Nanobody mutations at the Pseudomonas DUF2591 interface

The nanobody covers a patch of strands and neighboring helices on a DUF2591 domain-containing protein from Pseudomonas, a surface that mixes aromatic, polar and charged side chains. All complex structures here are predictions, and each effect on binding is read from their computed interface scores, not measured.

Target sequence: MMRYQTVELNDLEGWWLDYVIAGEVCEYGTNVSWRPGGYGADLTISVRKGPWKKFSPSTLWADAGPLIEEFRISLKHFDQGGWEASLESGESFTHHFPLIAAMKVLAMSKDKDGFQIQMYS

Starting nanobody: QVQLVESGGGLVQAGGSLRLSCAASGFDIKYRLMAWYRQAPGKEREWVAAIEGDGGTTKYADSVKGRFTISRDNAKNTVYLQMNSLKPEDTAVYYCYVYVGGDYWGQGTQVTVSA

Modelled complex:
């Protein structure tokens, strides 16, 4: 039986952020699956019943790049060792890792009080 | 308009404590990396501590680790610096910092630690 935990934007870390991107940002018909792994979970996605692929846009440029292009995410380094990610619609988020900033600003753009994360029990 | 206003500075004896506040307006601190810097007379401004909005991860300069604690209250849109076990070398103007489409600094608050 599936169980969900609601997680606020600021508490989305690691695979939880990638999970939310898969469910909230990726195109309709994207399915997500995860299992326990070395850093919490190994996350995979399937688009419209296509083959399952590893998905880690918060850490892998190959996964983030298409999203950055599609959503026109601007990335700006600043001297305090951080990155600002921003959208044309005006949202922005800063983090010391650029892909986390980028995925956070995408999640932020969904304007939700919290995100549901599927939990197994 | 982005604005940062520091308060809580003052004169304190070595070994004492102070709590600095940085009230932010014009943006939500929970979406930003926030930091404290300090500048002693005749010296470059130096980083002291930083806090991520994301999960509340904190980082500290080696000179203040174990003595200073950065924290935030998102409901009040305010960042704090709790300074314990103060030393004369902590004497400086303390500045709050954020990047929101550009660099923003507060006016600073003077901390003076007497021997």
């Amino acid at each position: 039986m599936m169980r969900y935990q609601t997680v606020e934007l600021n508490d989305l870390e690691g695979w939880w952020l990638d999970y939310v991107i898969a469910g909230e940002v990726c195109e309709y018909g994207t399915n997500v699956s995860w299992r326990p792994g070395g850093y919490g979970a190994d996350l995979t996605i399937s688009v419209r019943k296509g083959p399952w692929k590893k998905f880690s846009p918060s850490t892998l440029w190959a996964d983030a790049g298409p999203l950055i292009e599609e959503f026109r995410i601007s990335l700006k380094h600043f001297d305090q060792g951080g990155w600002e990610a921003s959208l044309e619609s005006g949202e922005s988020f800063t983090h010391h890792f650029p892909l986390i900033a980028a995925m956070k600003v995408l999640a932020m753009s969904k304007d939700k009080d919290g995100f549901q994360i599927q939990m197994y029990s | 308009q982005v604005q940062l206003v520091e308060s809580g500075g003052g004169l304190v004896q070595a070994g004492g404590s102070l709590r600095l506040s940085c009230a932010a307006s014009g943006f939500d601190i929970k979406y930003r990396l926030m930091a404290w810097y300090r500048q002693a007379p005749g010296k470059e401004r130096e980083w002291v501590a930083a806090i991520e909005g994301d999960g509340g991860t904190t980082k500290y300069a080696d000179s203040v680790k174990g003595r200073f604690t950065i924290s935030r209250d998102n409901a009040k849109n305010t960042v704090y610096l709790q300074m314990n076990s103060l030393k004369p070398e902590d004497t400086a103007v303390y500045y709050c910092y954020v990047y929101v489409g550009g660099d923003y600094w507060g006016q600073g608050t003077q901390v003076t630690v007497s021997a």

Numbering is sequential along each chain, not by an antibody scheme. At the start, CDR1 lies along target S92 to T94, CDR2 meets target N10, H95, H96 and K104, and CDR3 covers target K76, F78, Q80 and E84. Every mutation is in the nanobody, and each variant is built on and compared with the template, the best design so far.

Variant 1. V100→N gives a predicted gain. This CDR3 position only grazes target E84, whether it holds valine or asparagine. Nearby, binder R32 shifts its packing from target S92 to T94. A polar amide may suit a marginal site beside a carboxylate, but the contacts offer no clear explanation. N100 enters the template.

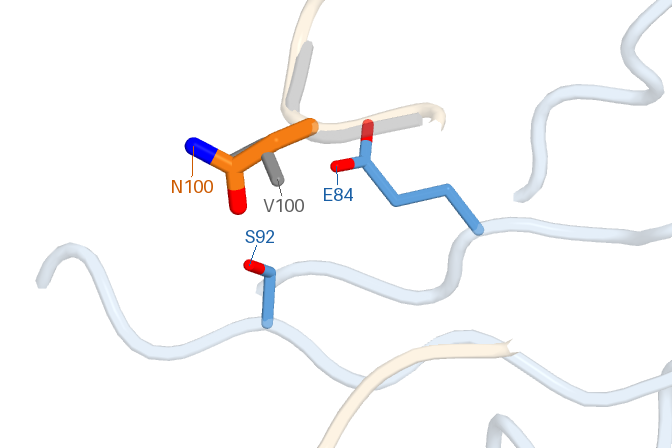
V100→N near target E84 and S92, with the old side chain in gray, the new one in orange and target residues in blue. Dashes in these pictures mark polar contacts in a single prediction; only those that persist from model to model count as bonds in the text.

Variant 2. Y99→R is computed to be unfavorable. The CDR3 tyrosine rests against target K76, F78 and E84. Arginine keeps that packing and forms a salt bridge with E84, but brings its positive charge close to K76. Binder R32 also leaves target T94, and framework Y37 loses its hydrogen bond to target Q80. In this background, the salt bridge apparently does not cover those costs.

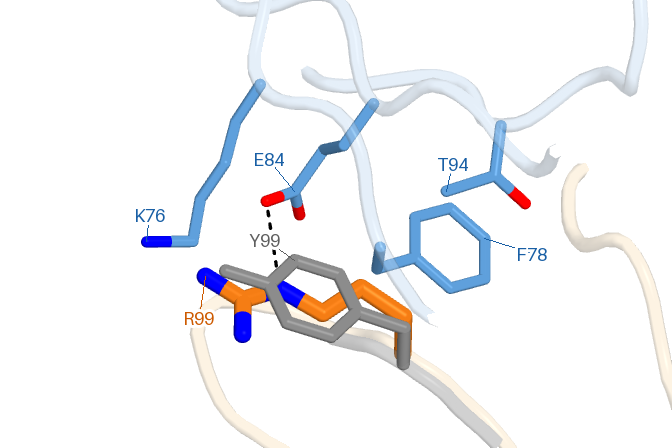
Y99→R with target K76, F78, E84 and T94.

Variant 3. With Y99→M + G101→R, predicted binding is much weaker. No reliable pose emerges, so the new contacts are unknown. The pair removes the aromatic ring against target F78 and adds a long side chain where the CDR3 backbone hydrogen-bonds to target E84. Either change could be responsible.

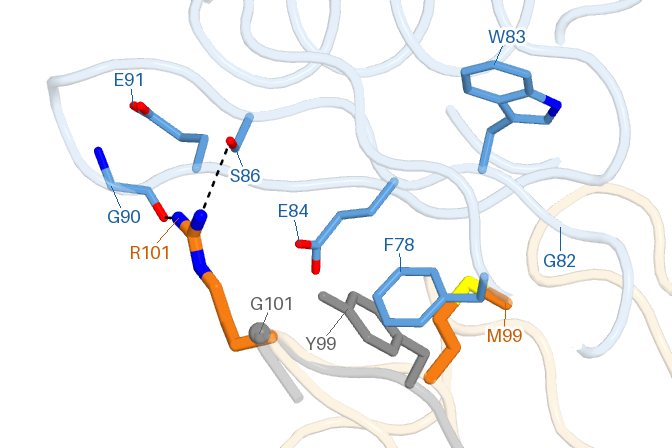
Y99→M + G101→R with target F78, E84, S86 and E91.

Variant 4. E52→R + G53→P is far inferior by the score, and the complex cannot be modelled with confidence. In the template's CDR2, E52 lies against target H95 and H96 and hydrogen-bonds to the H96 backbone, while the G53 backbone bonds to target N10. Reversing the charge could spoil the first contact, and proline, rigid and without an amide hydrogen, could spoil the second. The two effects cannot be separated.

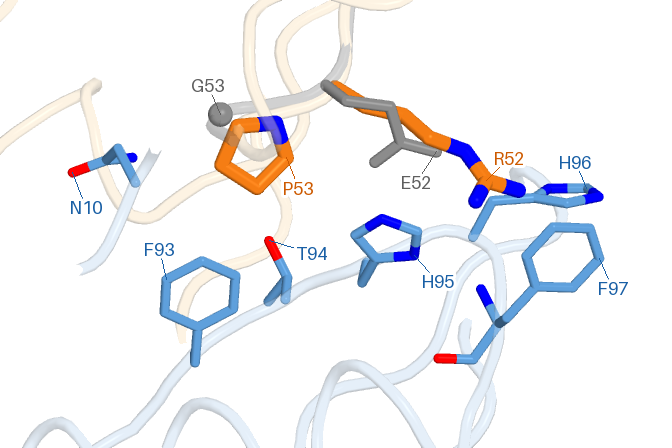
E52→R + G53→P, laid onto the template's pose, with target N10, H95 and H96.

Variant 5. Y99→E brings a large predicted loss, with no dependable binding pose. Glutamate might pair with target K76, but it would also face target E84 and offer F78 much less surface than tyrosine does. Charge repulsion together with poorer packing is a plausible cause.

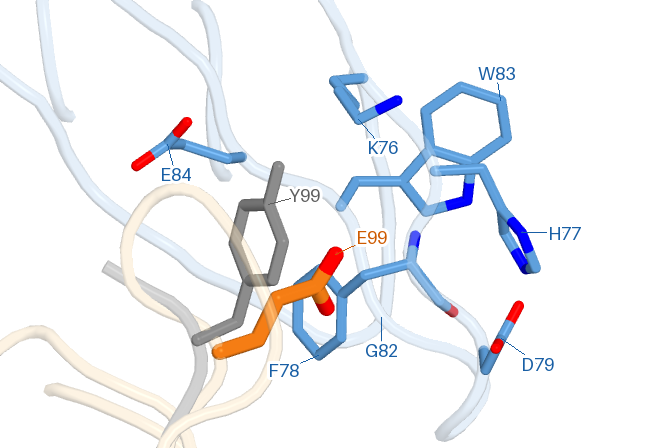
Y99→E, superimposed on the template's pose, among target K76, F78, D79 and E84.

Variant 6. D54→Q is computed to be strongly unfavorable. The CDR2 aspartate forms a salt bridge with target K104, hydrogen-bonds to H95 and packs against N10 and F93. Neutral glutamine keeps N10 and makes a plain hydrogen bond to K104, but gives up H95 and F93. Binder G53 also loses its bond to target N10, and binder K59 leaves target H96. The likely problem is a loosened loop with little to replace the lost contacts.

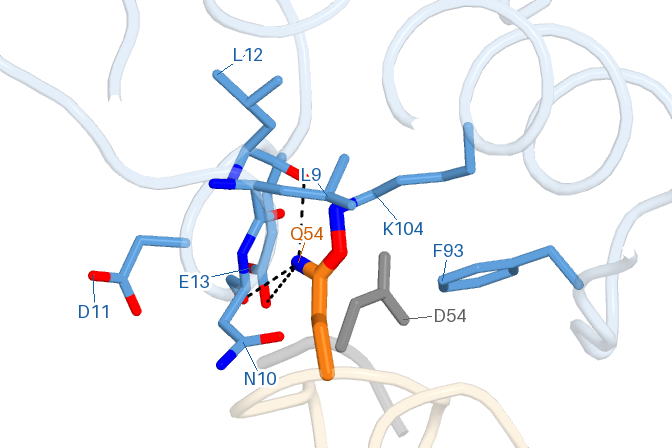
D54→Q with target N10, F93 and K104.

Variant 7. For G101→Y, predicted binding is far weaker, and the nanobody finds no well-defined placement. Glycine here lets the CDR3 backbone hydrogen-bond to target E84. A bulky ring may crowd that close approach, or the loop may need backbone angles that only glycine adopts easily.

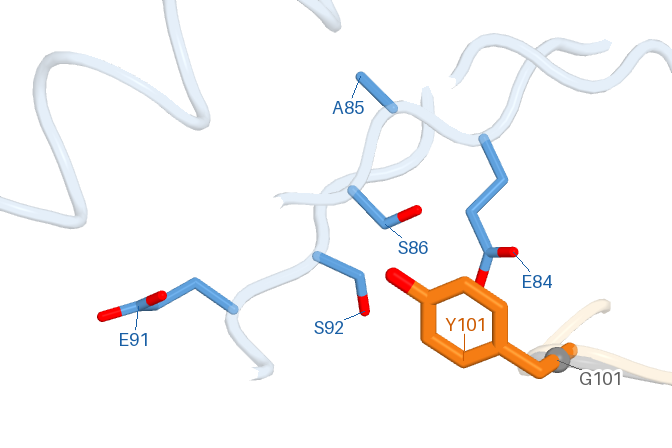
G101→Y, overlaid on the template's pose, near target E84, S86 and S92.

Variant 8. G53→A is superior by the score. The backbone hydrogen bond to target N10 survives, and the new methyl group packs against target F93, which binder D54 no longer touches. Binder L33 also settles against target T94 and H95. The methyl probably fills a small hydrophobic gap without displacing the loop. A53 joins N100 in the template.

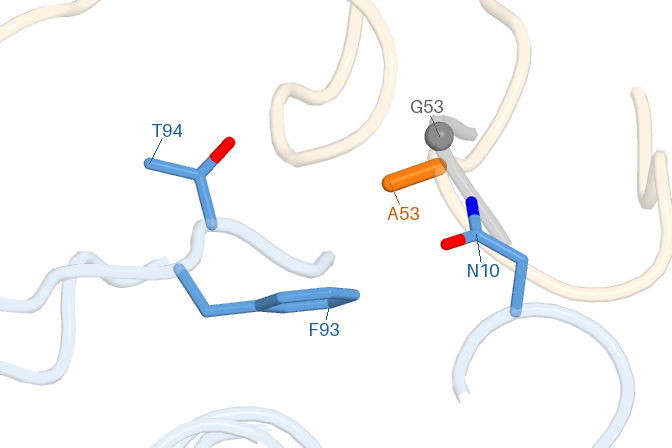
G53→A with target N10, F93 and T94.

Variant 9. A50→T + Y99→Q produces a predicted loss. In CDR2, A50 just brushes target H96, and threonine makes no consistent contact. Q99 keeps target F78 and hydrogen-bonds to the G81 backbone, but leaves K76 and E84. Binder G101 gains a bond to target K76, while binder E52 loses one to H96 and binder Y97 comes off F78. The new polar contacts seem not to repay these losses, though neither mutation can be blamed alone.

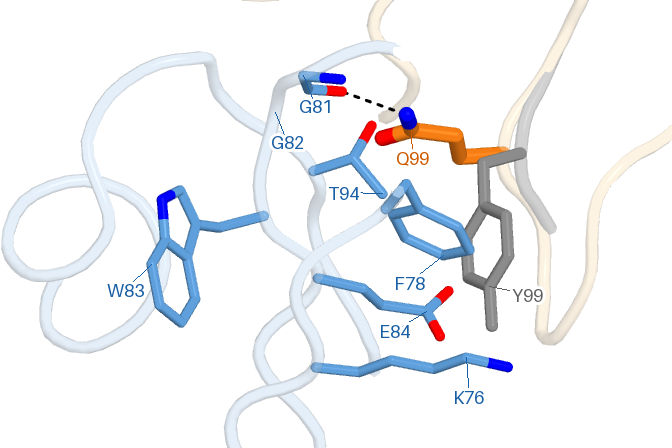
Y99→Q with target K76, F78, G81 and E84.

Variant 10. A53→M is computed to be highly unfavorable, leaving no trustworthy pose. Alanine fits against target F93 while its backbone bonds to target N10. Methionine is hydrophobic too, but much longer, so the result suggests that this gap has room only for a small group.

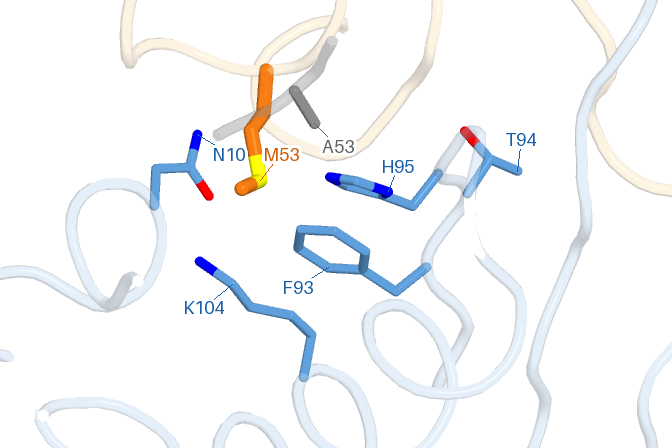
A53→M with target N10, F93, H95 and K104.

Variant 11. A large predicted loss follows G55→S + G101→V, and the docking arrangement is uncertain. Both glycines bind through their main chains, G55 in CDR2 to the backbone of target N10 and G101 to target E84. Side chains could distort either loop. Variant 7 makes position 101 a suspect, but the share of S55 is unknown.

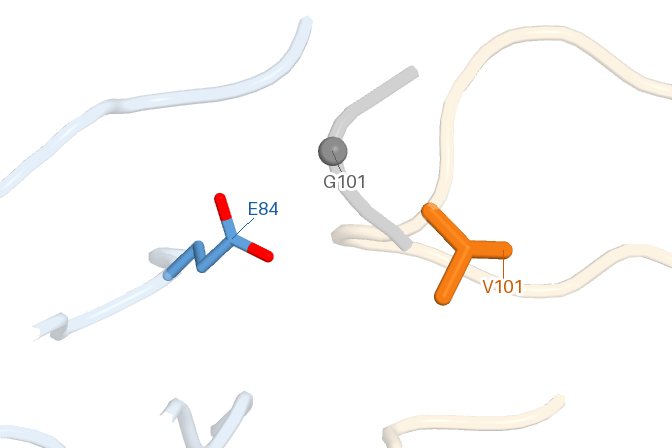
G101→V, placed on the template's pose, beside target E84.

Variant 12. G55→D + Y99→R is much inferior by the score. D55 loses the backbone bond to target N10 and puts a negative charge near target E13. R99 again bridges to target E84 while lying close to K76. Target Q80 gains binder W47 but loses contacts with binder Y37, Y97 and W105. The drop exceeds that for Y99→R alone, which points toward D55, although the template has changed since then.

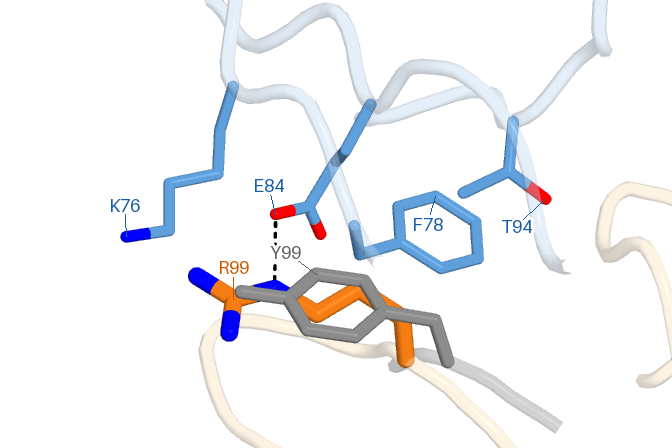
Y99→R with target K76, F78, E84 and T94.

Variant 13. Y31→I makes predicted binding much weaker. This CDR1 tyrosine spans a hydrophobic cluster of target L9, F93 and M108. Isoleucine keeps F93, M108 and the backbone bond to target T94, but no longer reaches L9. Binder L33 also slips off target T94 and H95, and binder Y37 loses its bond to the Q80 backbone. The site seems to need the ring's reach as well as hydrophobicity.

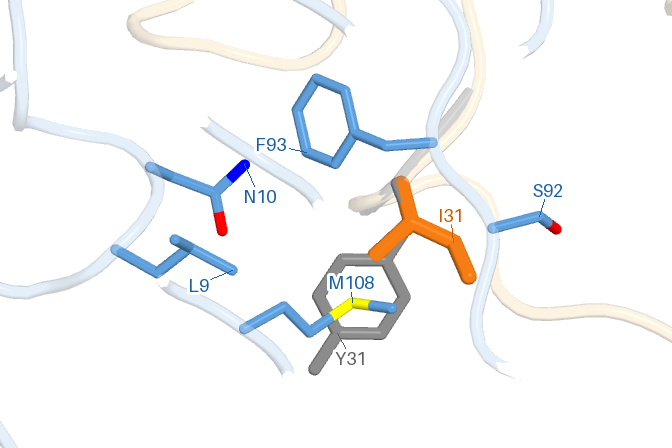
Y31→I with target L9, F93 and M108.

Variant 14. L33→Y is computed to be unfavorable. The CDR1 leucine lies on target T94, H95 and H96. Tyrosine retains the backbone bond to T94 but points toward target F78, Q80 and G81, hydrogen-bonding to the Q80 backbone. Binder E52 meanwhile loses its packing on H95 and a bond to H96. The new contacts appear to be worth less than those around the histidines.

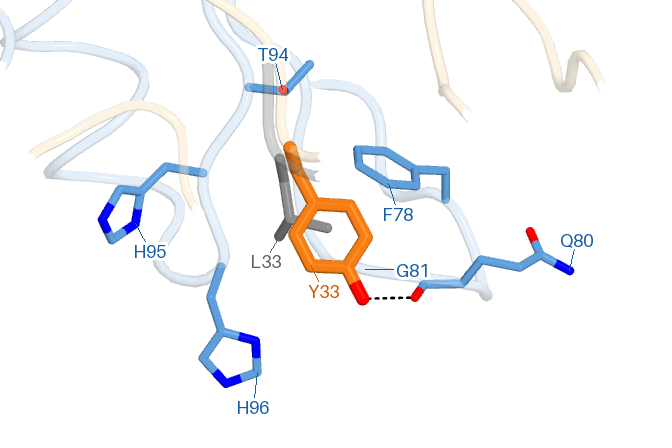
L33→Y between target F78 and Q80 and target T94, H95 and H96.

Variant 15. K30→M leaves predicted binding essentially unchanged. Methionine gives up the lysine's packing against target N10 but preserves the backbone hydrogen bond to it, suggesting that this CDR1 position works mainly through its main chain. The template keeps K30.

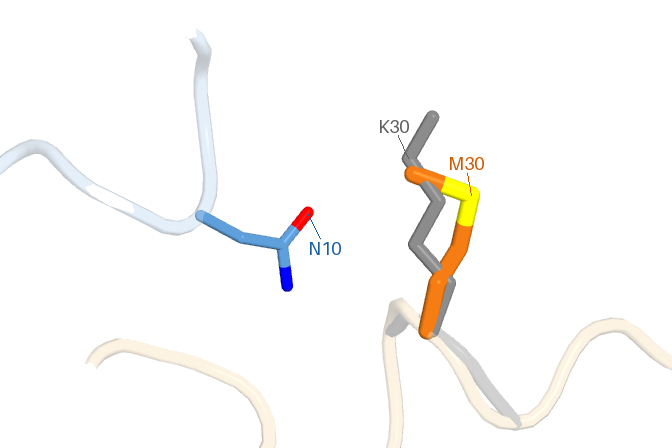
K30→M beside target N10.

Variant 16. L33→I + Y99→R yields a predicted gain. Isoleucine holds the same contacts as leucine on target T94, H95 and H96. R99 packs on target K76, F78 and E84 and forms the E84 salt bridge, still near the charge of K76. In the framework, Y37 moves from target Q80 to a hydrogen bond with D79, and W47 takes over the packing on Q80. Binder D54 loses its packing on target K104. Since Y99→R was unfavorable in an earlier background and L33→I is untested alone, the credit belongs to the pair, perhaps through this framework shift. Both mutations enter the template.

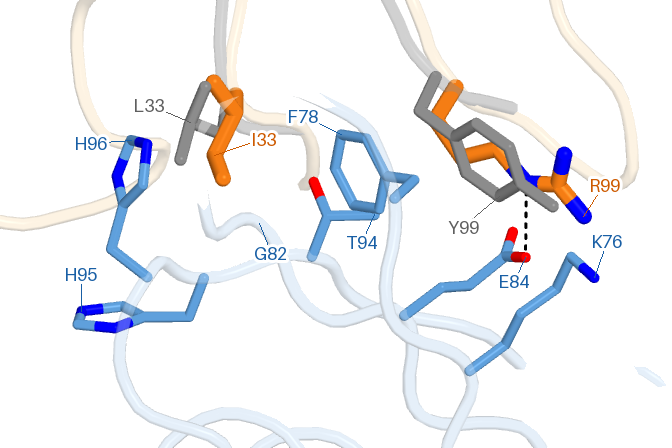
L33→I + Y99→R with target K76, F78, E84 and T94 to H96.

Variant 17. A53→S + D54→F is about level with the template by the score. S53 still touches target F93 but trades the bond to N10 for one to the T94 backbone. F54 gives up the target K104 salt bridge and H95 hydrogen bond, and lies on L9, N10 and F93. Binder K30 also loses its bond to N10. Aromatic packing and the serine's new bond may offset the losses, compensation that Q54 lacked. The template keeps A53 and D54.

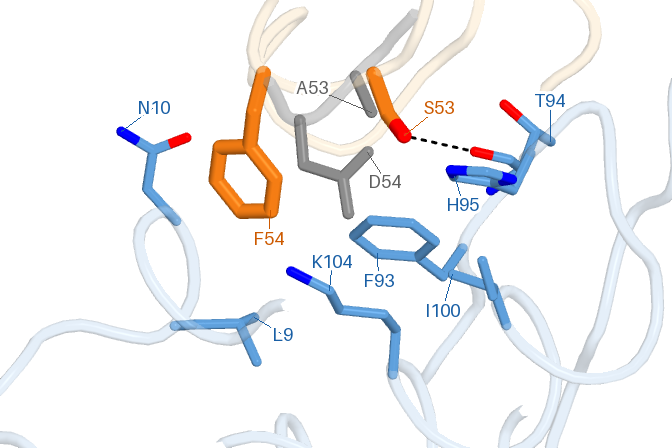
A53→S + D54→F with target L9, N10, F93, T94 and K104.

Variant 18. I33→Y causes a large predicted loss. As in variant 14, the ring abandons packing on target T94, H95 and H96 for F78, Q80 and G81, and binder E52 comes off H95. Binder Y37 and Y97 gain contacts with Q80, but the Y37 bond to target D79 and the W47 packing on Q80 disappear. Undoing that framework arrangement may explain why tyrosine costs more this time.

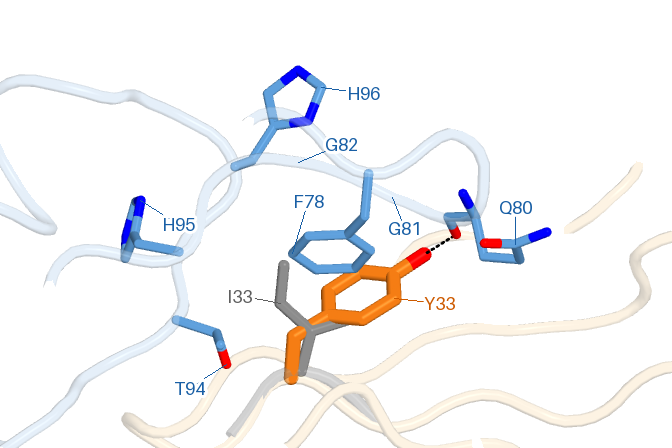
I33→Y with target F78, Q80, G81, T94 and H96.

Variant 19. G101→L is far inferior by the score and has no convincing pose. Like tyrosine, leucine adds bulk where the binder backbone meets target E84. Every variant replacing this glycine behaves similarly, whatever the side chain's chemistry, which suggests a limit set by space or loop geometry.

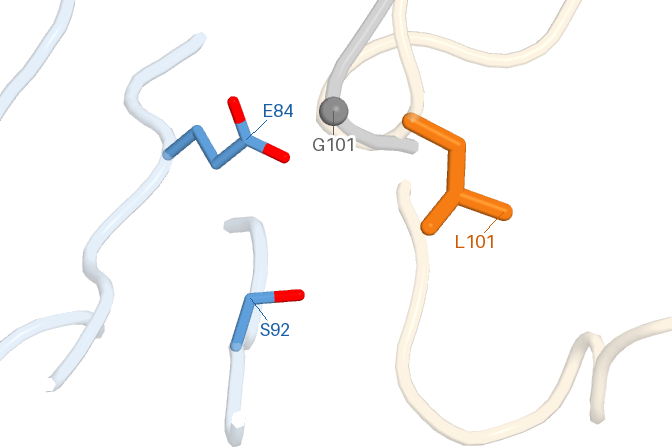
G101→L, set onto the template's pose, near target E84 and S92.

The best design overall is variant 16, carrying L33→I + G53→A + Y99→R + V100→N. Its modelled interface is confident, and its predicted binding is much stronger than that of the starting nanobody.

Final nanobody: QVQLVESGGGLVQAGGSLRLSCAASGFDIKYRIMAWYRQAPGKEREWVAAIEADGGTTKYADSVKGRFTISRDNAKNTVYLQMNSLKPEDTAVYYCYVRNGGDYWGQGTQVTVSA

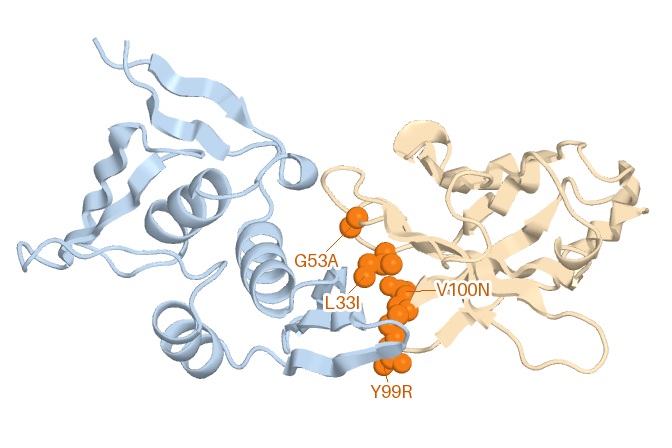
The whole final complex, with the target in pale blue, the binder in pale orange and the side chains that differ from the start as orange spheres.

Against this target, the predictions favor a binder that lies close along the S92 to H96 stretch, held by backbone hydrogen bonds to T94, N10 and E84. In CDR1, they favor tyrosine at 31 to span target L9, F93 and M108, and a branched aliphatic residue at 33 on T94 to H96, with R32 bonding to target S92. Position 30 tolerates methionine. In CDR2, they favor alanine at 53 against target F93, with E52 retained at the histidines and G55 at N10. Position 54 suits aspartate paired with target K104, although phenylalanine alongside S53 does about as well.

In CDR3, the predictions favor glycine at 101, asparagine over valine at 100, and a large side chain at 99 covering target K76, F78 and E84. That can be tyrosine, or arginine in the design with I33, where framework Y37 and W47 meet target D79 and Q80. They disfavor side chains at 101, a long one at 53, tyrosine at 33, isoleucine at 31, glutamine at 54, and probably acidic residues facing target E84 or E13. A new salt bridge or hydrogen bond is not enough for a predicted gain when it comes at the expense of the surrounding fit.